# Reshaping a minibinder for a DUF882 protein

Target, a DUF882 domain-containing protein from Luteolibacter: MTDFRTFPEFFETLDVKHFRAEEFTEYFATRRRGVTNSTPPREIWGNITPTIRIVDALRAHFGRPIVLLSSYRSPAYNAAIGDAAPKSFHMQFKALDIAVSGKTPRQVFAVLDQWRKEGKFKGGLGLYSTFVHIDTRGNNATWGDV

Starting binder, 82 residues: MKMTMKEFDEELAEAAKETDVPGVSPEELTKEFLEFFLSVDGFDPNELDEDDLLLAKKIFKFYLRQEKEFMKEKEEKKEEKQ

In silico complex, binder last:
Amino acid sequence: MTDFRTFPEFFETLDVKHFRAEEFTEYFATRRRGVTNSTPPREIWGNITPTIRIVDALRAHFGRPIVLLSSYRSPAYNAAIGDAAPKSFHMQFKALDIAVSGKTPRQVFAVLDQWRKEGKFKGGLGLYSTFVHIDTRGNNATWGDV
Amino acid sequence: MKMTMKEFDEELAEAAKETDVPGVSPEELTKEFLEFFLSVDGFDPNELDEDDLLLAKKIFKFYLRQEKEFMKEKEEKKEEKQ
Repeated sequence: MTDFRTFPEFFETLDVKHFRAEEFTEYFATRRRGVTNSTPPREIWGNITPTIRIVDALRAHFGRPIVLLSSYRSPAYNAAIGDAAPKSFHMQFKALDIAVSGKTPRQVFAVLDQWRKEGKFKGGLGLYSTFVHIDTRGNNATWGDV
Repeated sequence: MKMTMKEFDEELAEAAKETDVPGVSPEELTKEFLEFFLSVDGFDPNELDEDDLLLAKKIFKFYLRQEKEFMKEKEEKKEEKQ
């Protein structure tokens, strides 16, 4: 394991073109309903690598901005938002909730689902009314109104 | 401290004006972003507070940066065709 002292130092090694480490570290510091999130444990930082690389490729594919709406959630933070699954892959730092400017969630889902069928990743895809959940859990799962 | 949806909109729209994204209405950028933002993490438009605004502003800053990059890329492609 390479010895990274900070999340930004780790993130710089990923060669991600369209996102900055700050988009993650600001979410690590957020607060909801009196509960503050946290930085994920160092040993799971690498879990986001395949997910953010797929999303970075998606940004290049659409040529449109992508918003990272949710990323790492500590167990306490995940419980505080009320509607989150008790064992969310956001708590394992494997998941991102995303939206693409000018594209519908169905359009976004369709591209990611095709890439998953082509073997570019193995994970969960959830279709929501205004965003898409993607994770790299290692096995395919699909939900939402597809 | 609770905030009205109007106050929330106004704060984000002001941030969009300050960022000066060429060719795009601050109001349109704010509307699109809020549709995304309020749909996750159990946000309730009737229960927004200053912590929610702070998070929204942080995420919106990155959205605005990407929009600027998109507009720059579009202009560069236009110049290459000349």

The site includes an acidic helical patch on the target (E22, E23, E26), hydrophobic strand residues (V67, L69, A99) and loops bearing R20, R31, R32 and S101. The binder meets it with helix 2, helix 3 and the loop between them. Every structure and verdict here comes from computation, with no affinity measured.

All swaps are in the binder, and target residues are marked as such. Each mutant is made from, and compared with, the working design, the best so far.

## The connecting loop and its flanking helices

Q: What does S39T+E67D do to the starting binder?

A: It underperforms in silico. In the loop, T39 keeps serine's hydrogen bond to target T130. On helix 3, the shorter D67 loses the salt bridge to target R64, and F70 slips off target R64 and P65. Lost reach is a plausible cause.

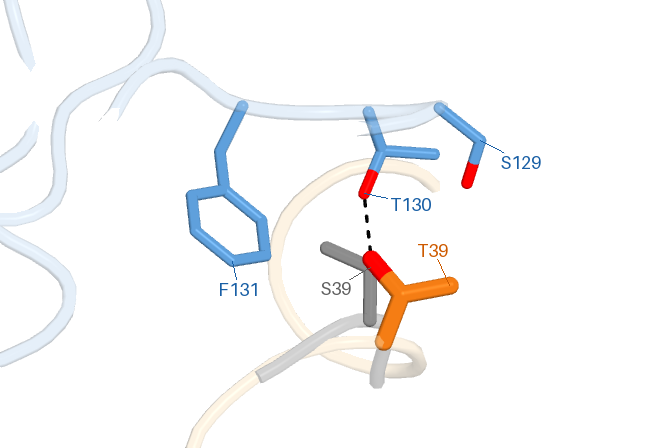
S39T beside target S129, T130 and F131, with the old side chain gray, the new one orange and target residues blue. Each close-up shows one of several predicted models, with close polar atoms joined by dashes; the text follows the consensus of the predictions, so the two can differ.

Q: How about F37L+R65L?

A: Predicted affinity is lower. Helix 2's F37 only grazed target L69, and leucine makes no lasting contact. L65 still lies against target R20, without arginine's charge repulsion. However, E32 loses its hydrogen bonds to target S101 and G102, which may outweigh that relief.

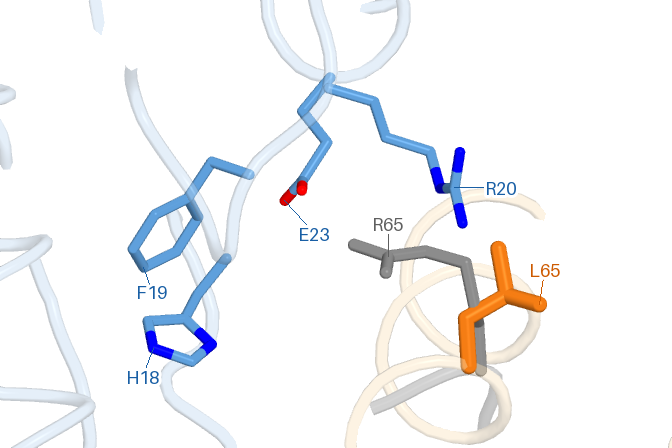
R65L with target H18, R20 and E23.

Q: What if we introduce acids with V40D+R65D?

A: Predicted affinity is about unchanged. D65 turns repulsion from target R20 into a salt bridge, while D40 puts a charge against hydrophobic target L69 and F131, near acidic D97. Gain and cost may cancel.

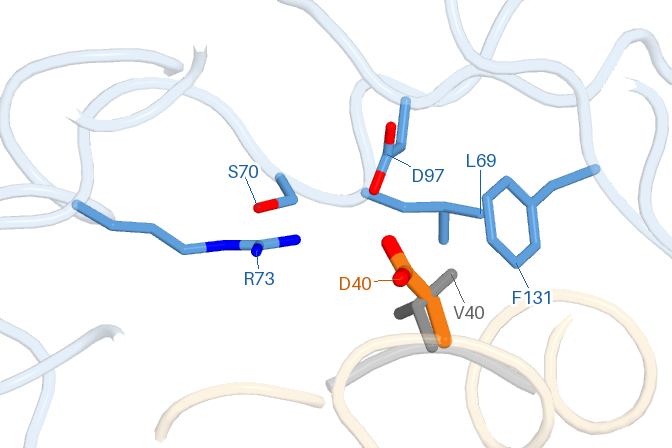
V40D with target L69, D97 and F131.

Q: And V40P+F70Y?

A: This mutant outperforms in silico and becomes the working design. P40 leaves target L69 and F131 and just brushes target S129. On helix 3, Y70 covers target G63, R64 and P65 as phenylalanine did, while E67 gains a hydrogen bond to target S101. Proline may usefully stiffen the loop, but neither swap is tested alone.

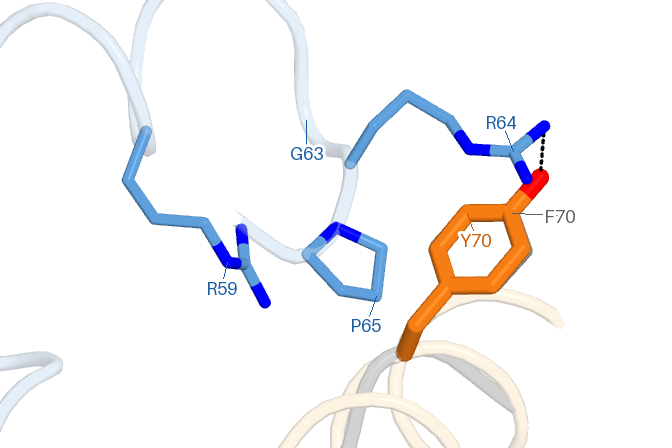
F70Y with target G63, R64 and P65.

## The hydrophobic strands and the acidic patch

Q: With P40 and Y70 in place, how does F36Y+E73L fare?

A: It underperforms in silico. Helix 2's ring shifts at position 36, keeping target V67 and A99 but trading V100 and S101 for L69. On helix 3, L73 forfeits the salt bridge to target R59. Either that loss or a hydroxyl in a greasy patch could be responsible.

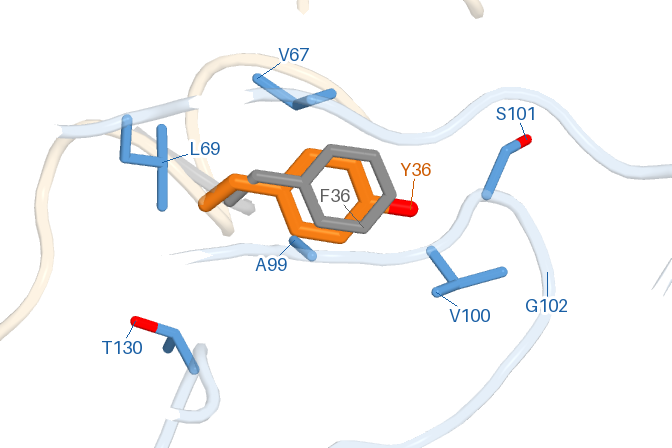
F36Y with target V67, L69, A99 and S101.

Q: What follows from K58R+F62L, both on helix 3?

A: Predicted affinity falls. R58 forms a salt bridge with target E26, and L62 still touches target E22, E23 and E26. The contacts offer little explanation, though leucine may cover this helix less well than a flat ring.

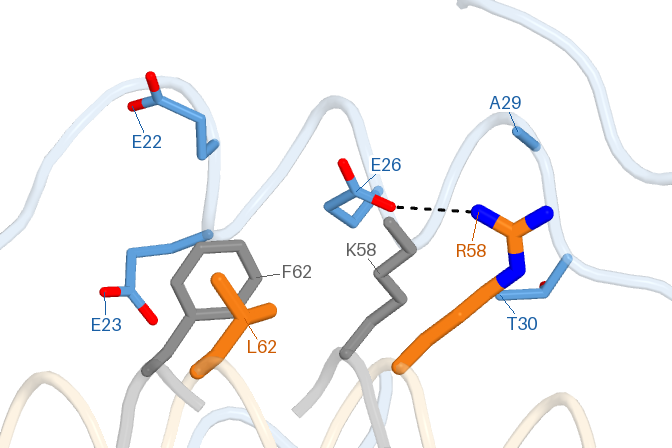
F62L and K58R with target E22, E23 and E26.

Q: Does E32K+D52E help or hurt?

A: The mutant underperforms in silico. Helix 3's E52 preserves the salt bridge to target R32. On helix 2, K32 gives up the hydrogen bonds to target S101 and the G102 backbone, and brings positive charge near target R64. The charge reversal is the likelier culprit.

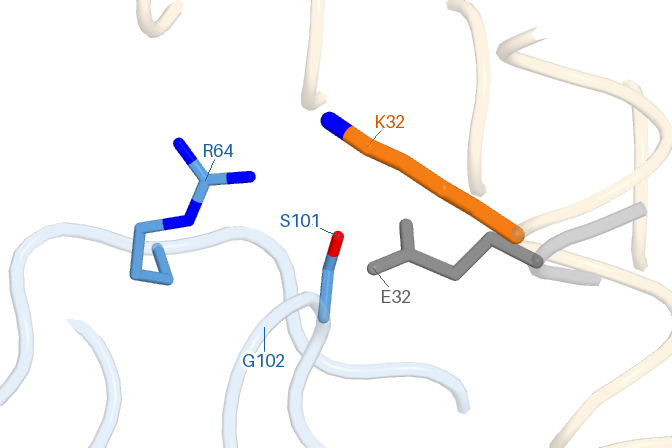
E32K with target R64, S101 and G102.

Q: What happens with F36H+F62K?

A: Predicted affinity is far lower. The smaller, more polar H36 retains only target A99, losing V67, V100 and S101. K62 makes a salt bridge to target E26 and a hydrogen bond to the E23 backbone, but leaves E22. Complementary charge apparently cannot make up for removing both phenylalanines.

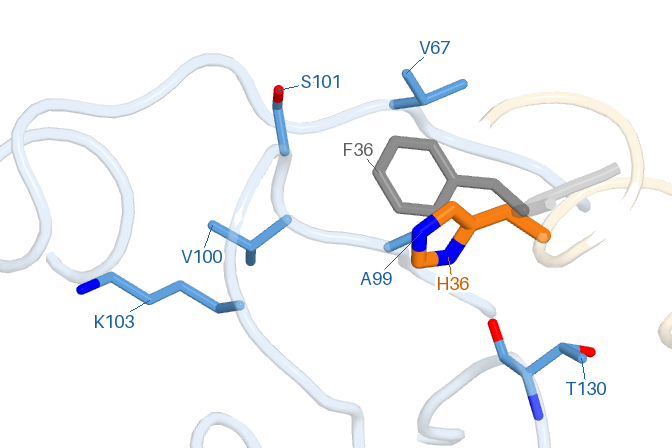
F36H with target V67, A99, V100 and S101.

## Helix 3 and the target's arginines

Q: Where does D51S+R65H leave us?

A: It underperforms by a wide margin in silico. S51 replaces a salt bridge to target R31 with a hydrogen bond to its backbone. In the working design, R65 bonds to the target H18 backbone and pairs with target E23, whereas histidine holds on to nothing. Losing charge pairs at both positions probably explains the drop.

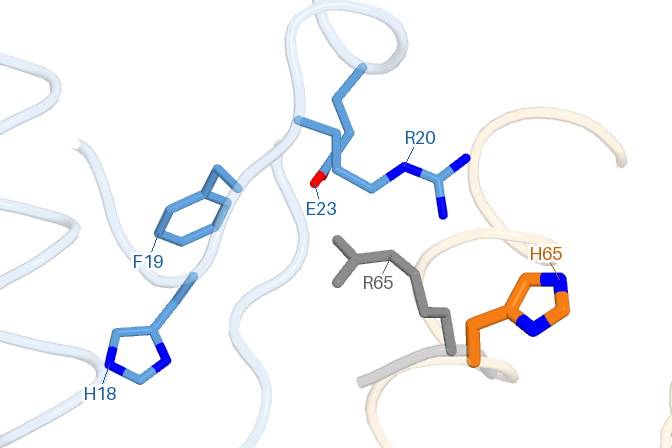
R65H with target H18, R20 and E23.

Q: What of R65K+Q66L?

A: Predicted affinity goes down. K65 remains uncomfortably near the positive target R20, without arginine's bonds to target H18 and E23. L66 still touches target P65 but cannot hydrogen-bond to target R59 or the I66 backbone. Lysine seems to keep arginine's drawback without its benefits.

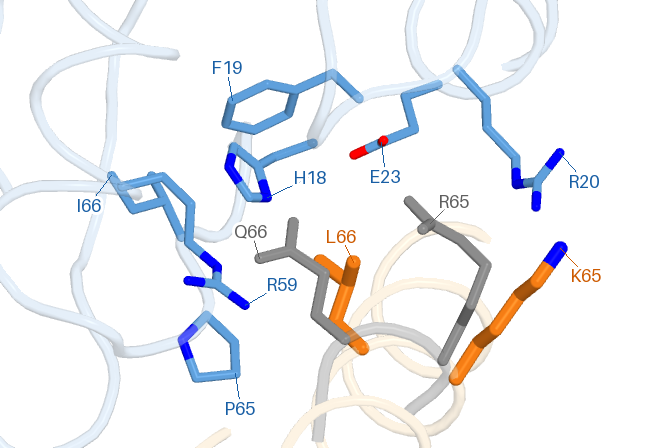
Q66L and R65K with target H18, R20, E23, R59 and P65.

Q: How does F43G+F62Y compare?

A: It falls far behind in predicted affinity. Y62 adds hydrogen bonds to target E26 and the E22 backbone. In the loop, G43 removes the ring that lay against target R32, and G42 loses its backbone bond to that arginine. A looser, unanchored loop may be the cost.

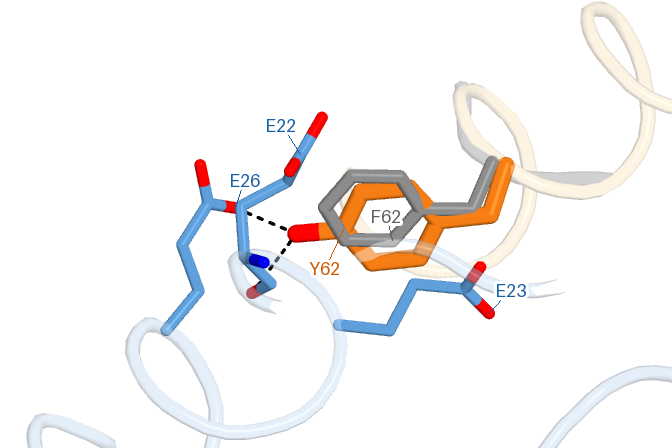
F62Y with target E22, E23 and E26.

Q: And G42S+D51E?

A: The two designs are about level in silico, so the working design stays. S42 keeps the backbone bond to target R32. The longer E51 preserves the salt bridge to target R31 and also reaches target R32 and the backbone of R33 and G34. Either acid seems adequate here, and extra contacts bring no evident gain.

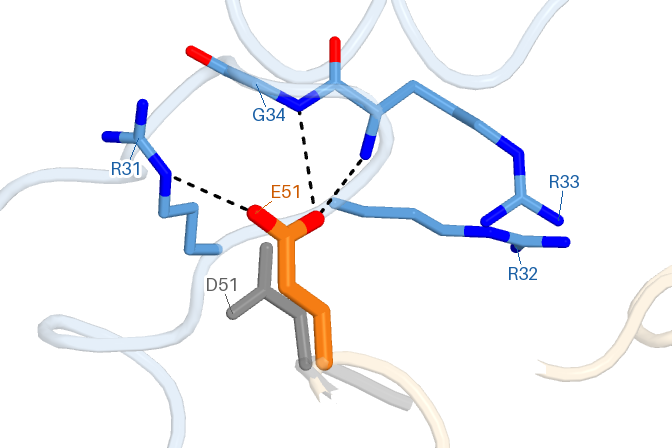
D51E with target R31, R32, R33 and G34.

## Along helix 3 and back to the loop

Q: What does F62Y+E67G bring?

A: Lower predicted affinity. Y62 keeps the ring's contacts and hydrogen-bonds to target E26. G67 loses the bond to target S101 and scarcely reaches target P65. Glycine also tends to destabilize helices, which may contribute.

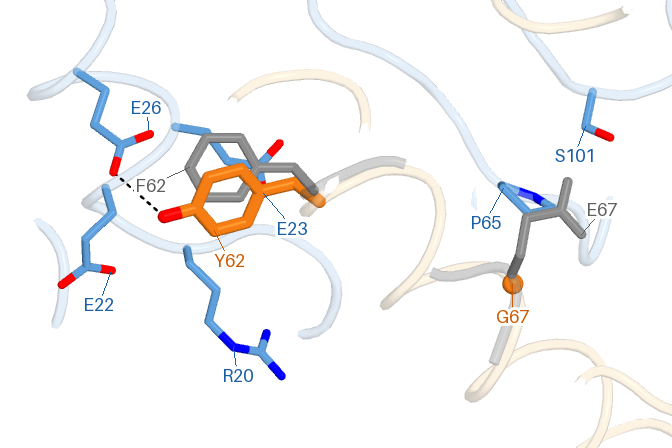
F62Y and E67G with target E22, E23, E26, P65 and S101.

Q: How does S39Q+R65Y turn out?

A: This pair underperforms in silico. Q39 touches target T130, as serine does. Y65 rests against target R20 but loses arginine's bonds to target H18 and E23. Removing the repulsion without supplying a new charge pair appears insufficient.

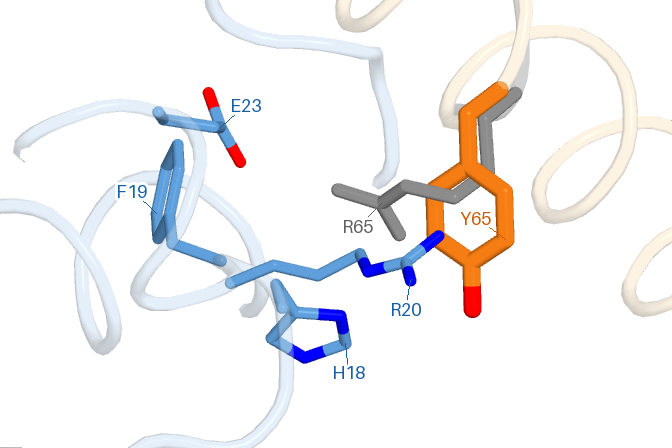
R65Y with target H18, R20 and E23.

Q: What do we get from P40Y+F62Y?

A: Predicted affinity drops. Y40 reaches target Y27, T30 and L69, much more surface than proline met. Yet Y62 loses target E26, and R65 lets go of target H18 and E23. The new bulk may shift the binder away from the acidic patch.

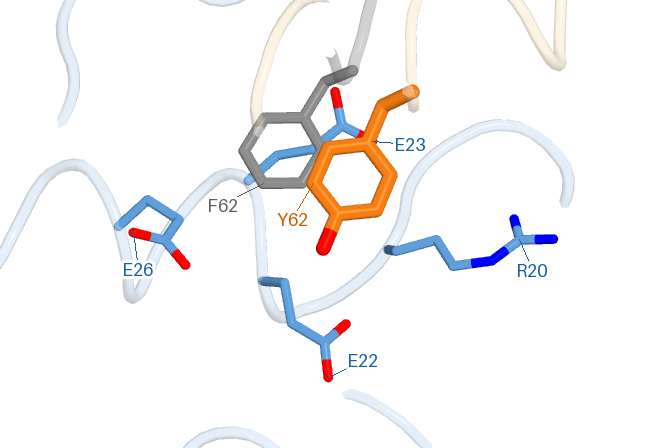
F62Y with target R20, E22, E23 and E26.

Q: And if we trim side chains with S39G+Q66A?

A: Predicted affinity is higher, and this becomes the working design. G39 gives up target T130, while nearby D41 gains hydrogen bonds to target S129. A66 stays against target P65 without glutamine's bonds to target R59 and I66. Glycine may let the loop settle, and alanine suits a helix, but the credit cannot be divided.

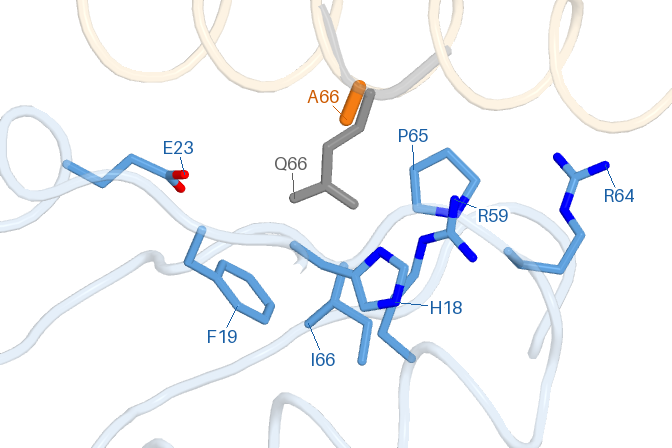
Q66A with target R59, P65 and I66.

Q: With G39 and A66 carried forward, how does D52E+F62N do?

A: It underperforms in silico. E52 makes a salt bridge to target R32, which D52 now hardly contacts. N62 hydrogen-bonds to target E26 but leaves target E22, and K58 loses its salt bridge to target E26. Again, polar bonds seem a poor substitute for phenylalanine.

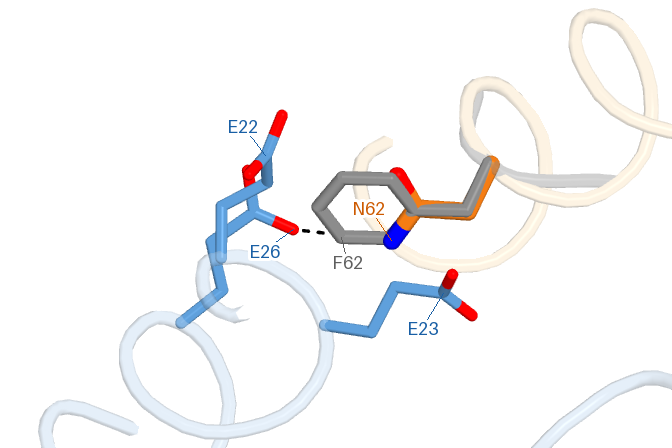
F62N with target E22, E23 and E26.

## The whole interface

The best design carries S39G+V40P+Q66A+F70Y. It far outperforms the starting binder in silico, and its interface is predicted with confidence.

Final binder: MKMTMKEFDEELAEAAKETDVPGVSPEELTKEFLEFFLGPDGFDPNELDEDDLLLAKKIFKFYLRAEKEYMKEKEEKKEEKQ

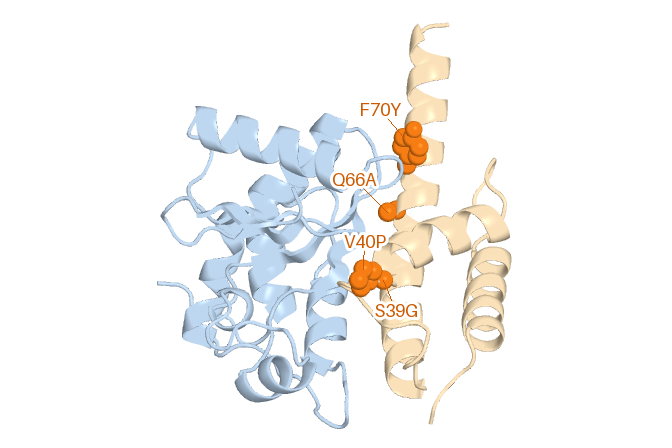
The final complex, with the target pale blue, the binder pale orange and side chains that differ from the start as orange spheres.

Q: What does this target want from a binder?

A: Since swaps come in pairs, the lessons for single positions are inferences. The predictions favor phenylalanine at 36, over target V67, L69 and A99, and at 62, across target E22, E23 and E26. Every mutant replacing either underperforms. They also favor keeping rings at 43, against target R32, and 70, over target G63 to P65.

Around these, the predictions favor well-placed charges: E32 for target S101 and G102, an acid at 51 for target R31, K58 for target E26, E67 for target R64 and S101, and E73 for target R59. Position 65 seems to need a salt bridge, through arginine to target E23 or perhaps aspartate to target R20. Compact G39, P40 and A66 suit the modelled fit, with D41 bonding to target S129.

The predictions argue against bulk at 39 and 40, positive charge at 32, a shortened side chain at 67, and trading aromatic coverage for extra polar bonds.